# Meeting a Greasy Patch with an Acidic Rim: A Nanobody Against an Oxidoreductase

Some protein surfaces ask a binder to do two things at once. The target here is a Gfo/Idh/MocA family oxidoreductase from unclassified Caldilineaceae, possibly only one domain of it; enzymes of this family typically use a nicotinamide cofactor.

Target sequence: MTLRAGIVGCGGISRAHATAYANLEGVTLSALCDINPKALNTRADEHDVSARYTDYEKMFRQEELDVISVCTHAPLHGPVAIAAARHGVNVLSEKPLSVDLQTADKMLAA

The site combines a greasy surface, with Leu3, Ala20, Leu24, Val27, Val67 and Leu92, and a set of acids, Glu25, Glu64 and Asp66. Greasy side chains are best buried against their own kind, while acids call for a partner of opposite charge or a hydrogen bond. A binder must place each kind of side chain where it belongs.

The starting binder is a nanobody, a single antibody domain that makes contact mainly through three loops, CDR1, CDR2 and CDR3. Its residues are numbered sequentially along the chain shown.

Starting nanobody: QVQLQESGGGLVQAGGSLRLSCAASGSTGIIIKMGWYRQAPGKEREFVAAISNRGSTNYADSVKGRFTISRDNAKNTVYLQMNSLKPEDTAVYYCAVFVLAGIIRQYWGQGTQVTVSS

Backbone model:
Amino acid sequence: MTLRAGIVGCGGISRAHATAYANLEGVTLSALCDINPKALNTRADEHDVSARYTDYEKMFRQEELDVISVCTHAPLHGPVAIAAARHGVNVLSEKPLSVDLQTADKMLAA
Amino acid sequence: QVQLQESGGGLVQAGGSLRLSCAASGSTGIIIKMGWYRQAPGKEREFVAAISNRGSTNYADSVKGRFTISRDNAKNTVYLQMNSLKPEDTAVYYCAVFVLAGIIRQYWGQGTQVTVSS
């Protein structure tokens, strides 16, 4: 049983999230998203991720993700989390998975 | 902490059916994915089936078309309907769940024996 993980926002903090997913047994980093193709391709090449998106709504529609990390700037955290919830995708905080994390899904369920 | 209670195992003739259940309780987070593994004597534990919280399913090739996984989100319960059982399906069946509650954790059931006689 494998969790399919994605990352929205491929800036500096996303490297820690990508590494944490790679170290978790039973988790696969399946897709990445950033509006900046250079940042997207750099992070994706580091982890051999072929599913690359510049539009997170398209990523949620086309990938069967179980969980995402939101590593964007703070104003996008809400919109991305809401979009993920609409597609049944669970959301992690921007902290690496090797540290205590909370899910935005609980906020949306309230 | 999450506790898993498995039921529905037993002895059945080849070609018969069984339905396994696994109820999750005590969760303070979100149950992301639920599934079943099995371990036959002298073999490694192998994946059988999984279902996500949105209902997406995945099956091992050896059980496709014979086994059906489903879940009842209101009861936090996963089911495995096993049809057309074969002696090679004989194993201890384990329920497993991924839970998100600040961190991602996987929990395992105690296992339930399924024995298929020829």

In the starting model, the binder's Phe98 and Ile104 (CDR3) lie against Leu3, and its Lys33 (CDR1) forms a salt bridge with Asp66. Each mutant below is compared with the reference, the best design so far. All structures and verdicts are a prediction model's reading of the interface, not laboratory results.

## 1. Mutant A101E + I103F

Both substitutions fall in CDR3. In the reference, Ala101 has no steady contact with the target, and Ile103 only grazes Asp100. Once A101E + I103F is introduced, the predicted interaction between this binder and the target strengthens, and the mutant becomes the reference. Glu101 still finds no steady partner, while Phe103 now sits near Leu92 and Leu97. The binder also shifts: its Arg54 gains contact with Gly88, and its Ser56 loses a hydrogen bond to Glu64. The larger aromatic side chain may suit this greasy area better, but the two substitutions are not separated.

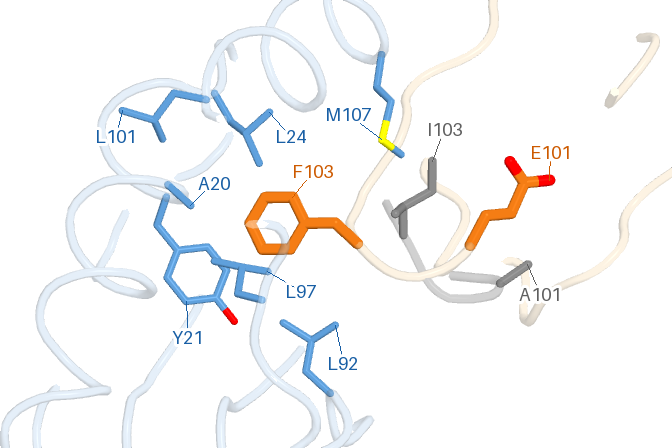
Close-up of A101E and I103F, with the old side chains in gray, the new ones in orange and target residues, including Tyr21, Leu24, Leu92 and Leu97, in blue. Dashes in these pictures mark polar contacts in a single prediction; only those that persist from model to model count as bonds in the text.

## 2. Mutant F98E

Phe98, in CDR3, packs against the target's Met1, Leu3 and Gly26. The substitution puts a negatively charged side chain in its place. Summary for F98E: a large predicted setback, so the reference stands. The model no longer finds a pose it trusts, which leaves no new contacts to interpret. The likely reason is that a charged carboxylate is a poor replacement for an aromatic ring on a greasy surface.

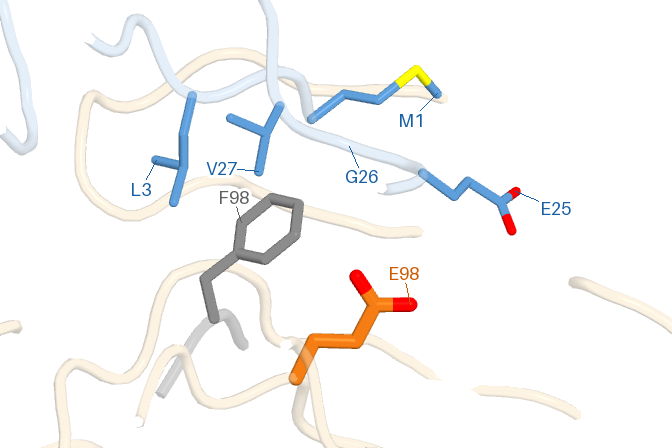
Close-up of F98E, with target residues Met1, Leu3, Glu25, Gly26 and Val27.

## 3. Mutant R54F + I104V

Arg54, in CDR2, hydrogen-bonds through its side chain to the backbone of His87 and rests on Gly88. Ile104, in CDR3, packs against Leu3, Tyr21 and Leu24. After R54F + I104V, the predicted affinity for the target is higher, and this mutant becomes the reference. The binder shifts again. Phe54 gives up the hydrogen bond but covers both Gly88 and Val89, while the slightly smaller Val104 keeps Leu3 and Leu24. An uncharged ring may be better matched to Val89, though the gain belongs to the pair.

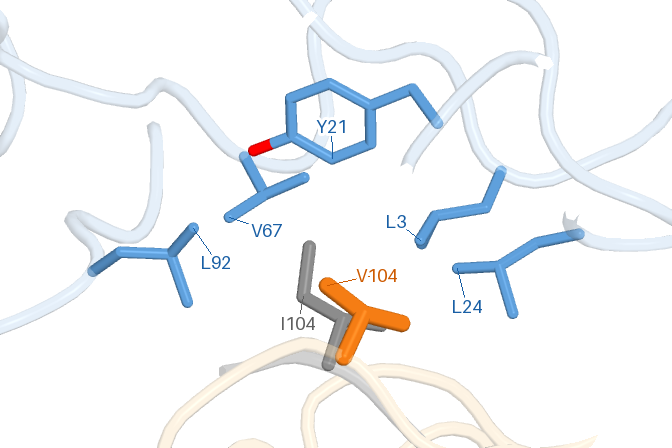
Close-up of I104V, with the old binder laid onto the new pose and target residues Leu3, Tyr21, Leu24, Val67 and Leu92.

## 4. Mutant N58W + F98T

Asn58, in CDR2, makes only marginal contact with Met1. Phe98 now packs against Leu3, Gly26 and Val27. Due to N58W + F98T, the modelled interaction is severely undermined, and the reference is kept. No trustworthy pose emerges. Threonine is smaller and more polar than phenylalanine, which probably costs greasy contact, but the bulky Trp58 could also contribute.

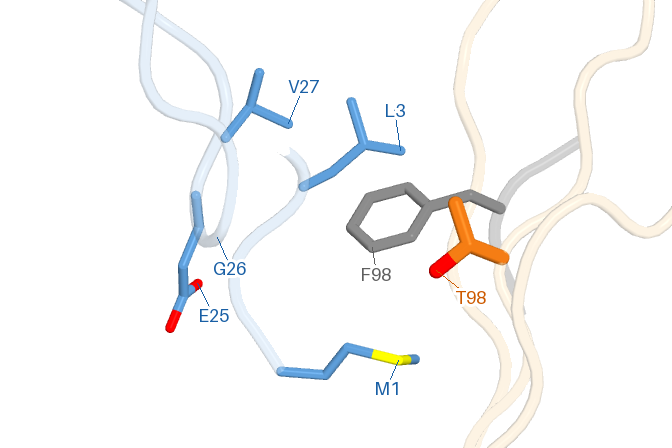
Close-up of F98T, with target residues Met1, Leu3, Glu25, Gly26 and Val27.

## 5. Mutant F98N + F103W

Phe98 is as before. Phe103, since the last change of reference, packs against His17, Ala20, Tyr21, Leu24 and Leu92. Variant F98N + F103W is annotated as strongly affinity-lowering in the predictions, and the reference does not change. Once more the model has no pose to rely on. Asparagine brings polarity to a greasy contact, a plausible cause; Trp103 stays aromatic but is larger, and its own effect cannot be read from this pair.

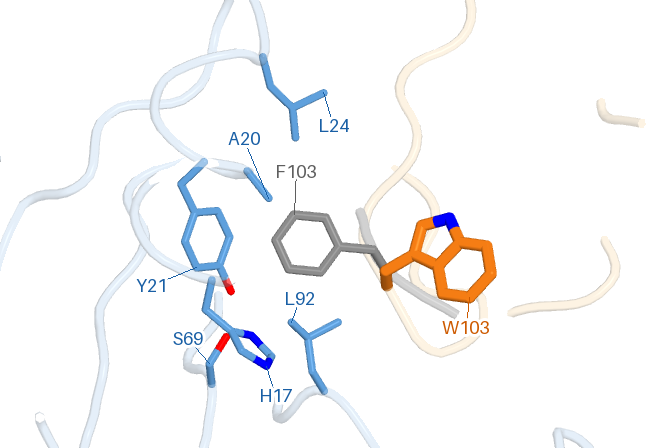
Close-up of F103W, with the variant laid onto the earlier design's pose and target residues His17, Ala20, Tyr21, Leu24, Ser69 and Leu92.

## 6. Mutant F103P

Here Phe103, with the same broad greasy contacts, is replaced on its own. The outcome of F103P is a large predicted loss of binding to the target, and the mutant is set aside. Pro103 has no steady contact and the binder moves. Proline is smaller and not aromatic, so it probably cannot cover the surface that phenylalanine covers.

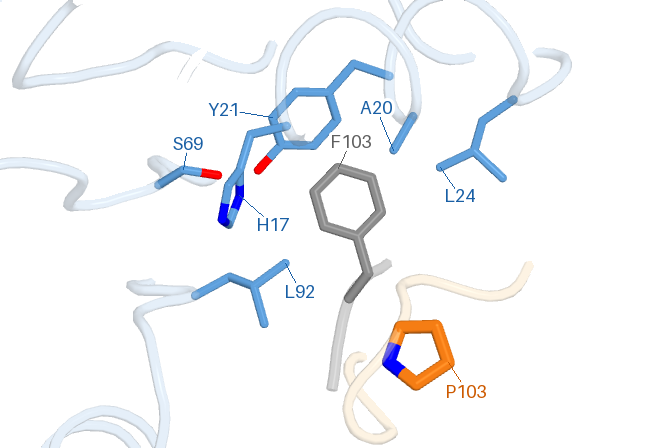
Close-up of F103P, with target residues His17, Ala20, Tyr21, Leu24, Ser69 and Leu92.

## 7. Mutant N53Q + F54L

These neighbors lie in CDR2. Asn53 hydrogen-bonds to the target's Asn90, and Phe54 packs against Gly88 and Val89. Once N53Q + F54L is introduced, the predicted interaction between this binder and the target weakens, so the reference remains. Gln53 keeps the hydrogen bond to Asn90, and Leu54 keeps Gly88 but not Val89. The pose shifts, and the binder's Ile32 exchanges Asn90 for Asp66. These modest changes do not clearly explain the decline, nor show which substitution is responsible.

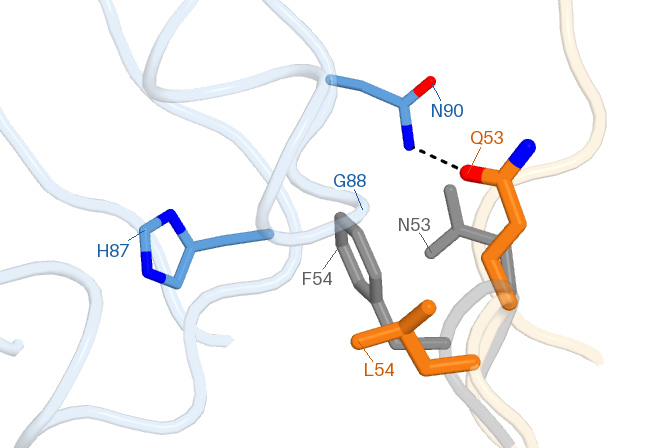
Close-up of N53Q and F54L, with the old binder laid onto the new pose and target residues His87, Gly88 and Asn90.

## 8. Mutant N58M + G102N

Both positions sit at the margin of the interface: Asn58 brushes Met1, and Gly102, in CDR3, brushes Leu92. Summary for N58M + G102N: a neutral change by prediction, and the reference is retained. Met58 has no steady contact, and Asn102 is still only marginally near Leu92. Side chains that touch so little probably have little to gain or lose.

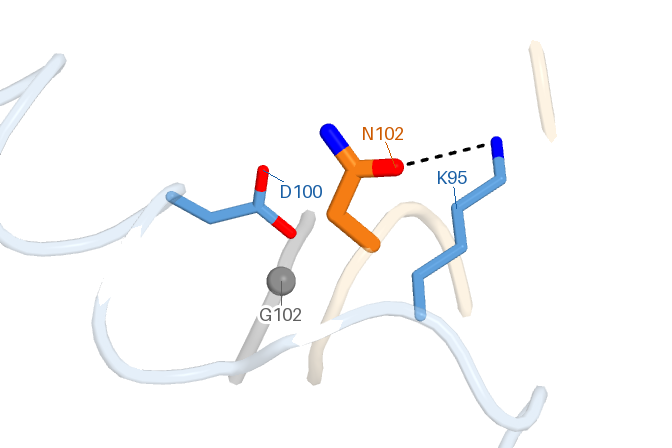
Close-up of G102N, with target residues Lys95 and Asp100.

## 9. Mutant S56R

Ser56, in CDR2, has had no steady contact since the binder shifted. The substitution offers a long, positively charged side chain instead. After S56R, the predicted affinity for the target is higher, and the mutant becomes the reference. Arg56 lies against Glu64, hydrogen-bonds through its side chain to the backbone of Leu65 and forms a salt bridge with Asp66. The positive charge very likely suits this acidic stretch, and here the gain belongs to one substitution.

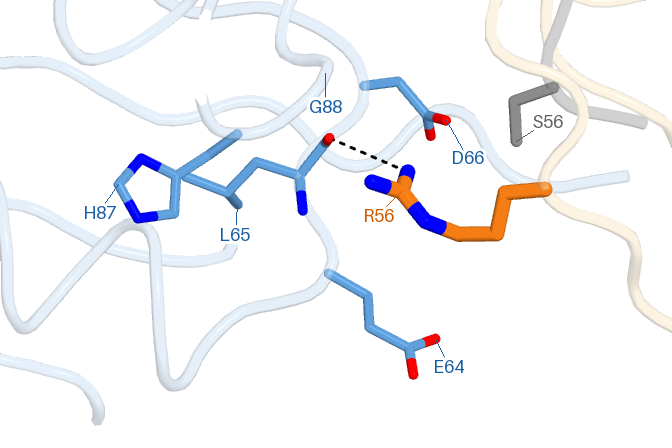
Close-up of S56R, with target residues Glu64, Leu65, Asp66, His87 and Gly88.

## 10. Mutant Q106K

Gln106, toward the end of CDR3, is marginally close to Met1 and Glu25. Lysine would place a positive charge near that acid. Due to Q106K, the modelled interaction is undisturbed, and the reference carries on. Lys106 is only marginally near Met1 and makes no salt bridge with Glu25. A charge that does not engage its opposite probably adds little.

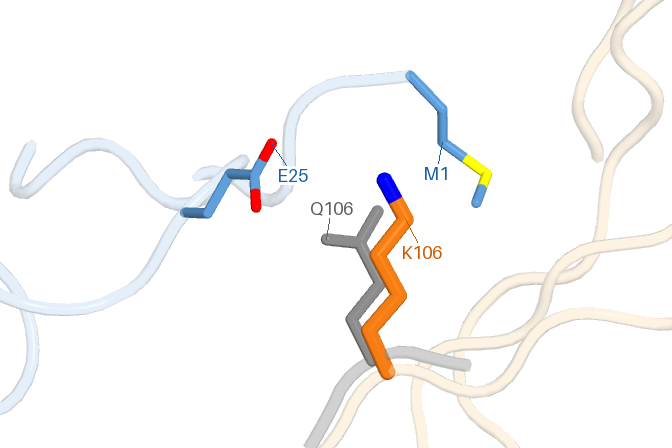
Close-up of Q106K, with target residues Met1 and Glu25.

## 11. Mutant K33V + F103L

Lys33 packs against Met1, Leu3 and Asp66, hydrogen-bonds through its side chain to the backbone of Thr2 and forms a salt bridge with Asp66. Phe103 packs against Ala20, Tyr21, Leu24 and Leu92. Variant K33V + F103L is annotated as affinity-lowering in the predictions, leaving the reference in place. Val33 still touches Leu3 and Asp66 but has no charge to offer, and Leu103 merely grazes Leu92. A new salt bridge from the binder's Arg45 to Glu25 does not make up for this. Lost charge and lost aromatic surface are both plausible causes, in unknown proportion.

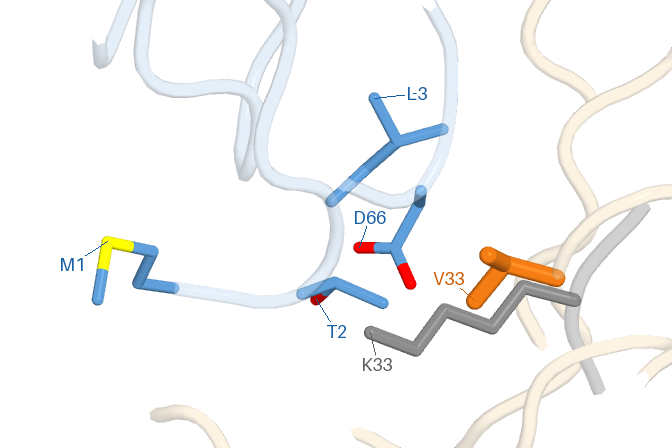
Close-up of K33V, with target residues Met1, Thr2, Leu3 and Asp66.

## 12. Mutant G102S + Q106R

Gly102 still only brushes Leu92, and Gln106 is loosely near Met1 and Glu25. The outcome of G102S + Q106R is a predicted gain in binding to the target, and the mutant becomes the reference. Ser102 remains marginal, whereas Arg106 forms a salt bridge with Glu25, the contact that Lys106 did not make. Paired opposite charges are the likelier source of the gain, although Ser102 is not tested apart.

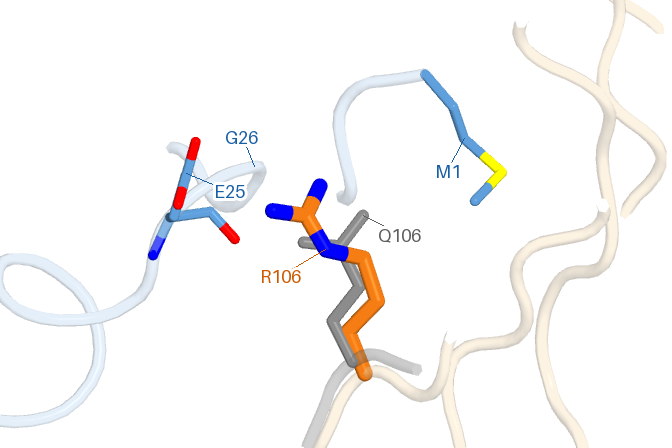
Close-up of Q106R, with target residues Met1, Glu25 and Gly26.

## 13. Mutant F98M + V104I

Phe98 packs against Met1, Leu3, Gly26 and Val27, and Val104 against Leu3 and Tyr21. Both replacements are greasy. Once F98M + V104I is introduced, the predicted interaction between this binder and the target weakens greatly, and the reference holds. Met98 keeps Met1 and Leu3 but loses Gly26 and Val27. Ile104 keeps its partners and adds Val27, while the salt bridge between Arg106 and Glu25 disappears. Methionine lacks an aromatic ring, so greasiness alone may not be enough at position 98, though the pair is not separated.

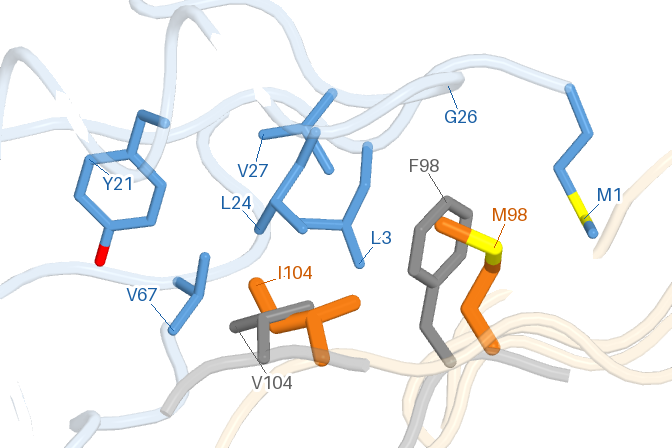
Close-up of F98M and V104I, with target residues including Met1, Leu3, Tyr21, Gly26 and Val27.

## 14. Mutant G35L + F54T

Gly35, in CDR1, is marginally near Met1, and Phe54 packs against Gly88 and Val89. Summary for G35L + F54T: a neutral change by prediction, with the reference kept. Leu35 has no steady contact, and Thr54 retains only Gly88. The binder's Lys33 and Tyr37 also lose contacts with Met1. The contacts alone would suggest a cost, so either they matter little or the two substitutions offset each other.

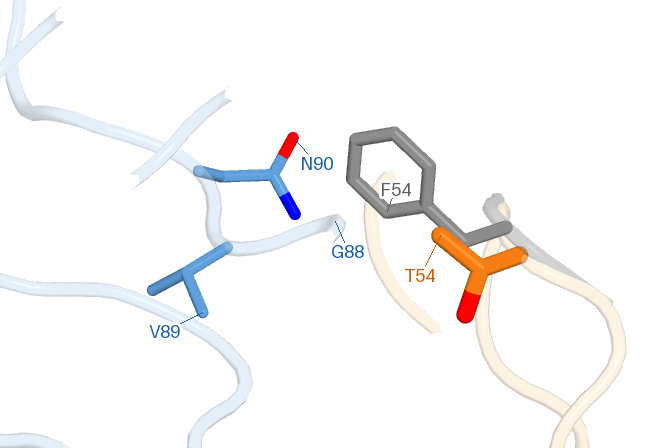
Close-up of F54T, with target residues Gly88, Val89 and Asn90.

## 15. Mutant I32F + R105K

Ile32, in CDR1, packs against Leu3 and Asn90. Arg105, in CDR3, has no steady contact, and lysine would preserve its charge. After I32F + R105K, the predicted affinity for the target is far lower, and the reference stays. Phe32 touches the same two residues, but Lys33 loses its hydrogen bond to the backbone of Thr2, and Tyr37 and Ala50 come away from Met1. The larger Phe32 may crowd its surroundings, but the contacts only partly account for so large a drop.

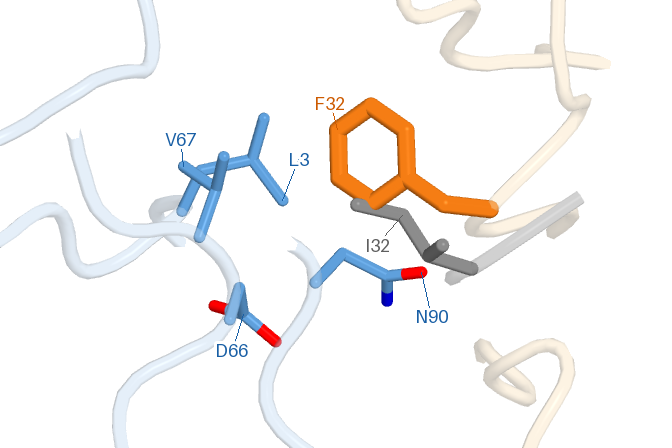
Close-up of I32F, with target residues Leu3, Asp66, Val67 and Asn90.

## 16. Mutant G35P

Gly35, marginally near Met1, is now replaced alone. Due to G35P, the modelled interaction is reinforced, and the mutant becomes the reference. Pro35 has no steady contact with the target, and Lys33 and Tyr37 lose contacts with Met1, much as with Leu35. Nothing in these contacts explains the gain.

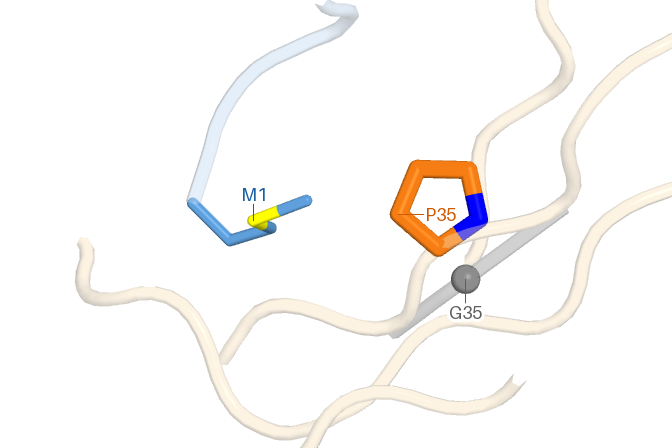
Close-up of G35P, with target residue Met1.

## 17. Mutant R106Q

Arg106 now lies against Glu25 and hydrogen-bonds through its side chain to that residue's backbone. The substitution removes the positive charge. Variant R106Q is annotated as affinity-lowering in the predictions, so the reference is unchanged. Gln106 only grazes Glu25. With nothing else altered, the loss points to the value of arginine's charge and size beside this acid.

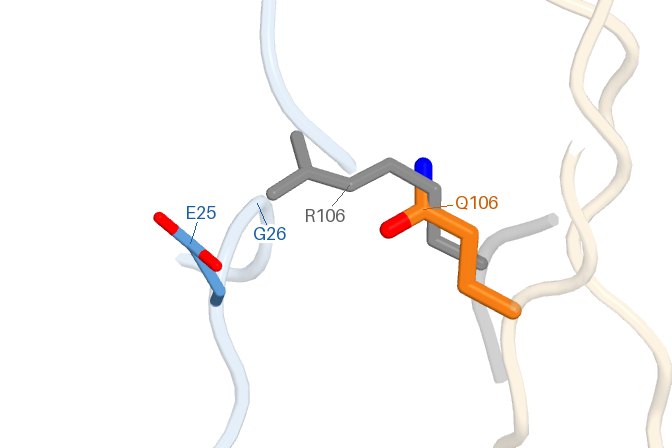
Close-up of R106Q, with target residues Glu25 and Gly26.

## 18. Mutant F98V + L100Y

Phe98 packs against Leu3, Gly26 and Val27; Leu100, also in CDR3, packs against Val67 and Leu92. The outcome of F98V + L100Y is a large predicted loss of binding to the target, and the reference is not replaced. The model settles on no dependable pose. Valine is greasy but smaller and not aromatic, a likely weakness, while Tyr100 adds bulk and a polar hydroxyl whose effect is not isolated.

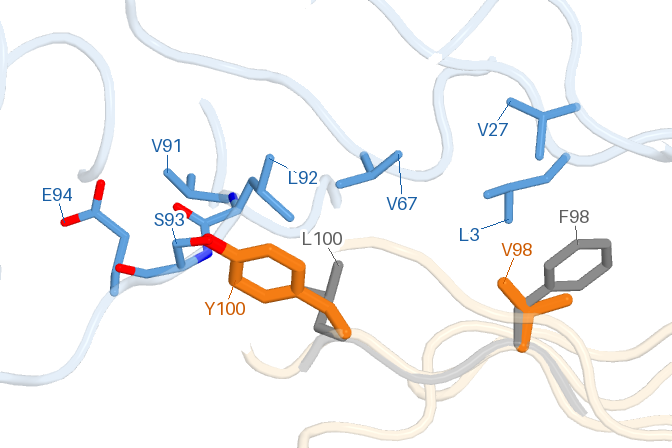
Close-up of F98V and L100Y, with the variant laid onto the earlier design's pose and target residues including Leu3, Val27, Val67 and Leu92.

## The best design

The best design is the G35P mutant, which carries A101E, I103F, R54F, I104V, S56R, G102S, Q106R and G35P. Its predicted binding is far stronger than that of the starting nanobody.

Final nanobody: QVQLQESGGGLVQAGGSLRLSCAASGSTGIIIKMPWYRQAPGKEREFVAAISNFGRTNYADSVKGRFTISRDNAKNTVYLQMNSLKPEDTAVYYCAVFVLESFVRRYWGQGTQVTVSS

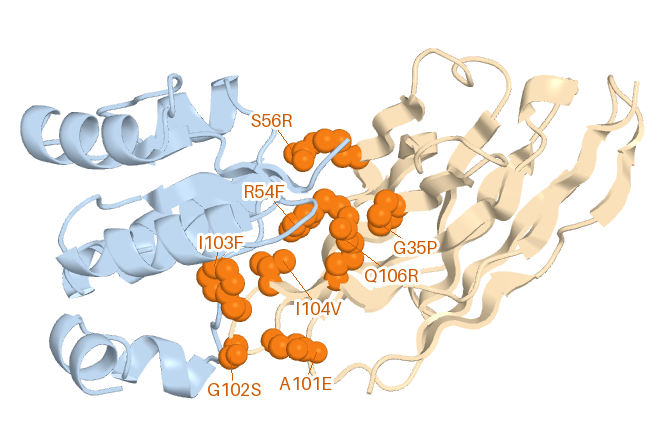
The whole final complex, with the target in pale blue, the binder in pale orange and the side chains that differ from the start as orange spheres.

## What this target wants from a binder

The predictions favor an aromatic, greasy center. Position 98 is the least forgiving: glutamate alone is heavily penalized, and threonine, asparagine, methionine and valine all appear in mutants that fare far worse, though each with a partner. Phenylalanine is the choice there, over Leu3, Gly26 and Val27. Position 103 also favors phenylalanine, facing Ala20, Tyr21, Leu24 and Leu92; proline alone fails badly, while leucine and tryptophan were tried only in combination. Around this center, Ile32, Leu100 and Val104 supply smaller greasy contacts, and the evidence against their replacements is shared with other substitutions.

At the rim, the predictions favor positive charge that actually reaches an acid. Arg56 serves Asp66 and the backbone of Leu65, and Arg106 serves Glu25; glutamine at 106 is worse than arginine, and lysine gave no gain over glutamine. Lys33 appears useful beside Asp66, but its loss was tested only together with that of Phe103.

Other positions teach caution. Asn53 hydrogen-bonds to Asn90, yet its importance is not isolated. Phenylalanine at 54 arrived in a favorable pair, but threonine there, paired with G35L, was neutral. Pro35 is favored for reasons the contacts do not reveal, and positions 58 and 102 touch little. Above all, the predictions advise against placing charged or polar groups in the greasy center, trimming its aromatic rings, or leaving the acids at the rim without a positive partner.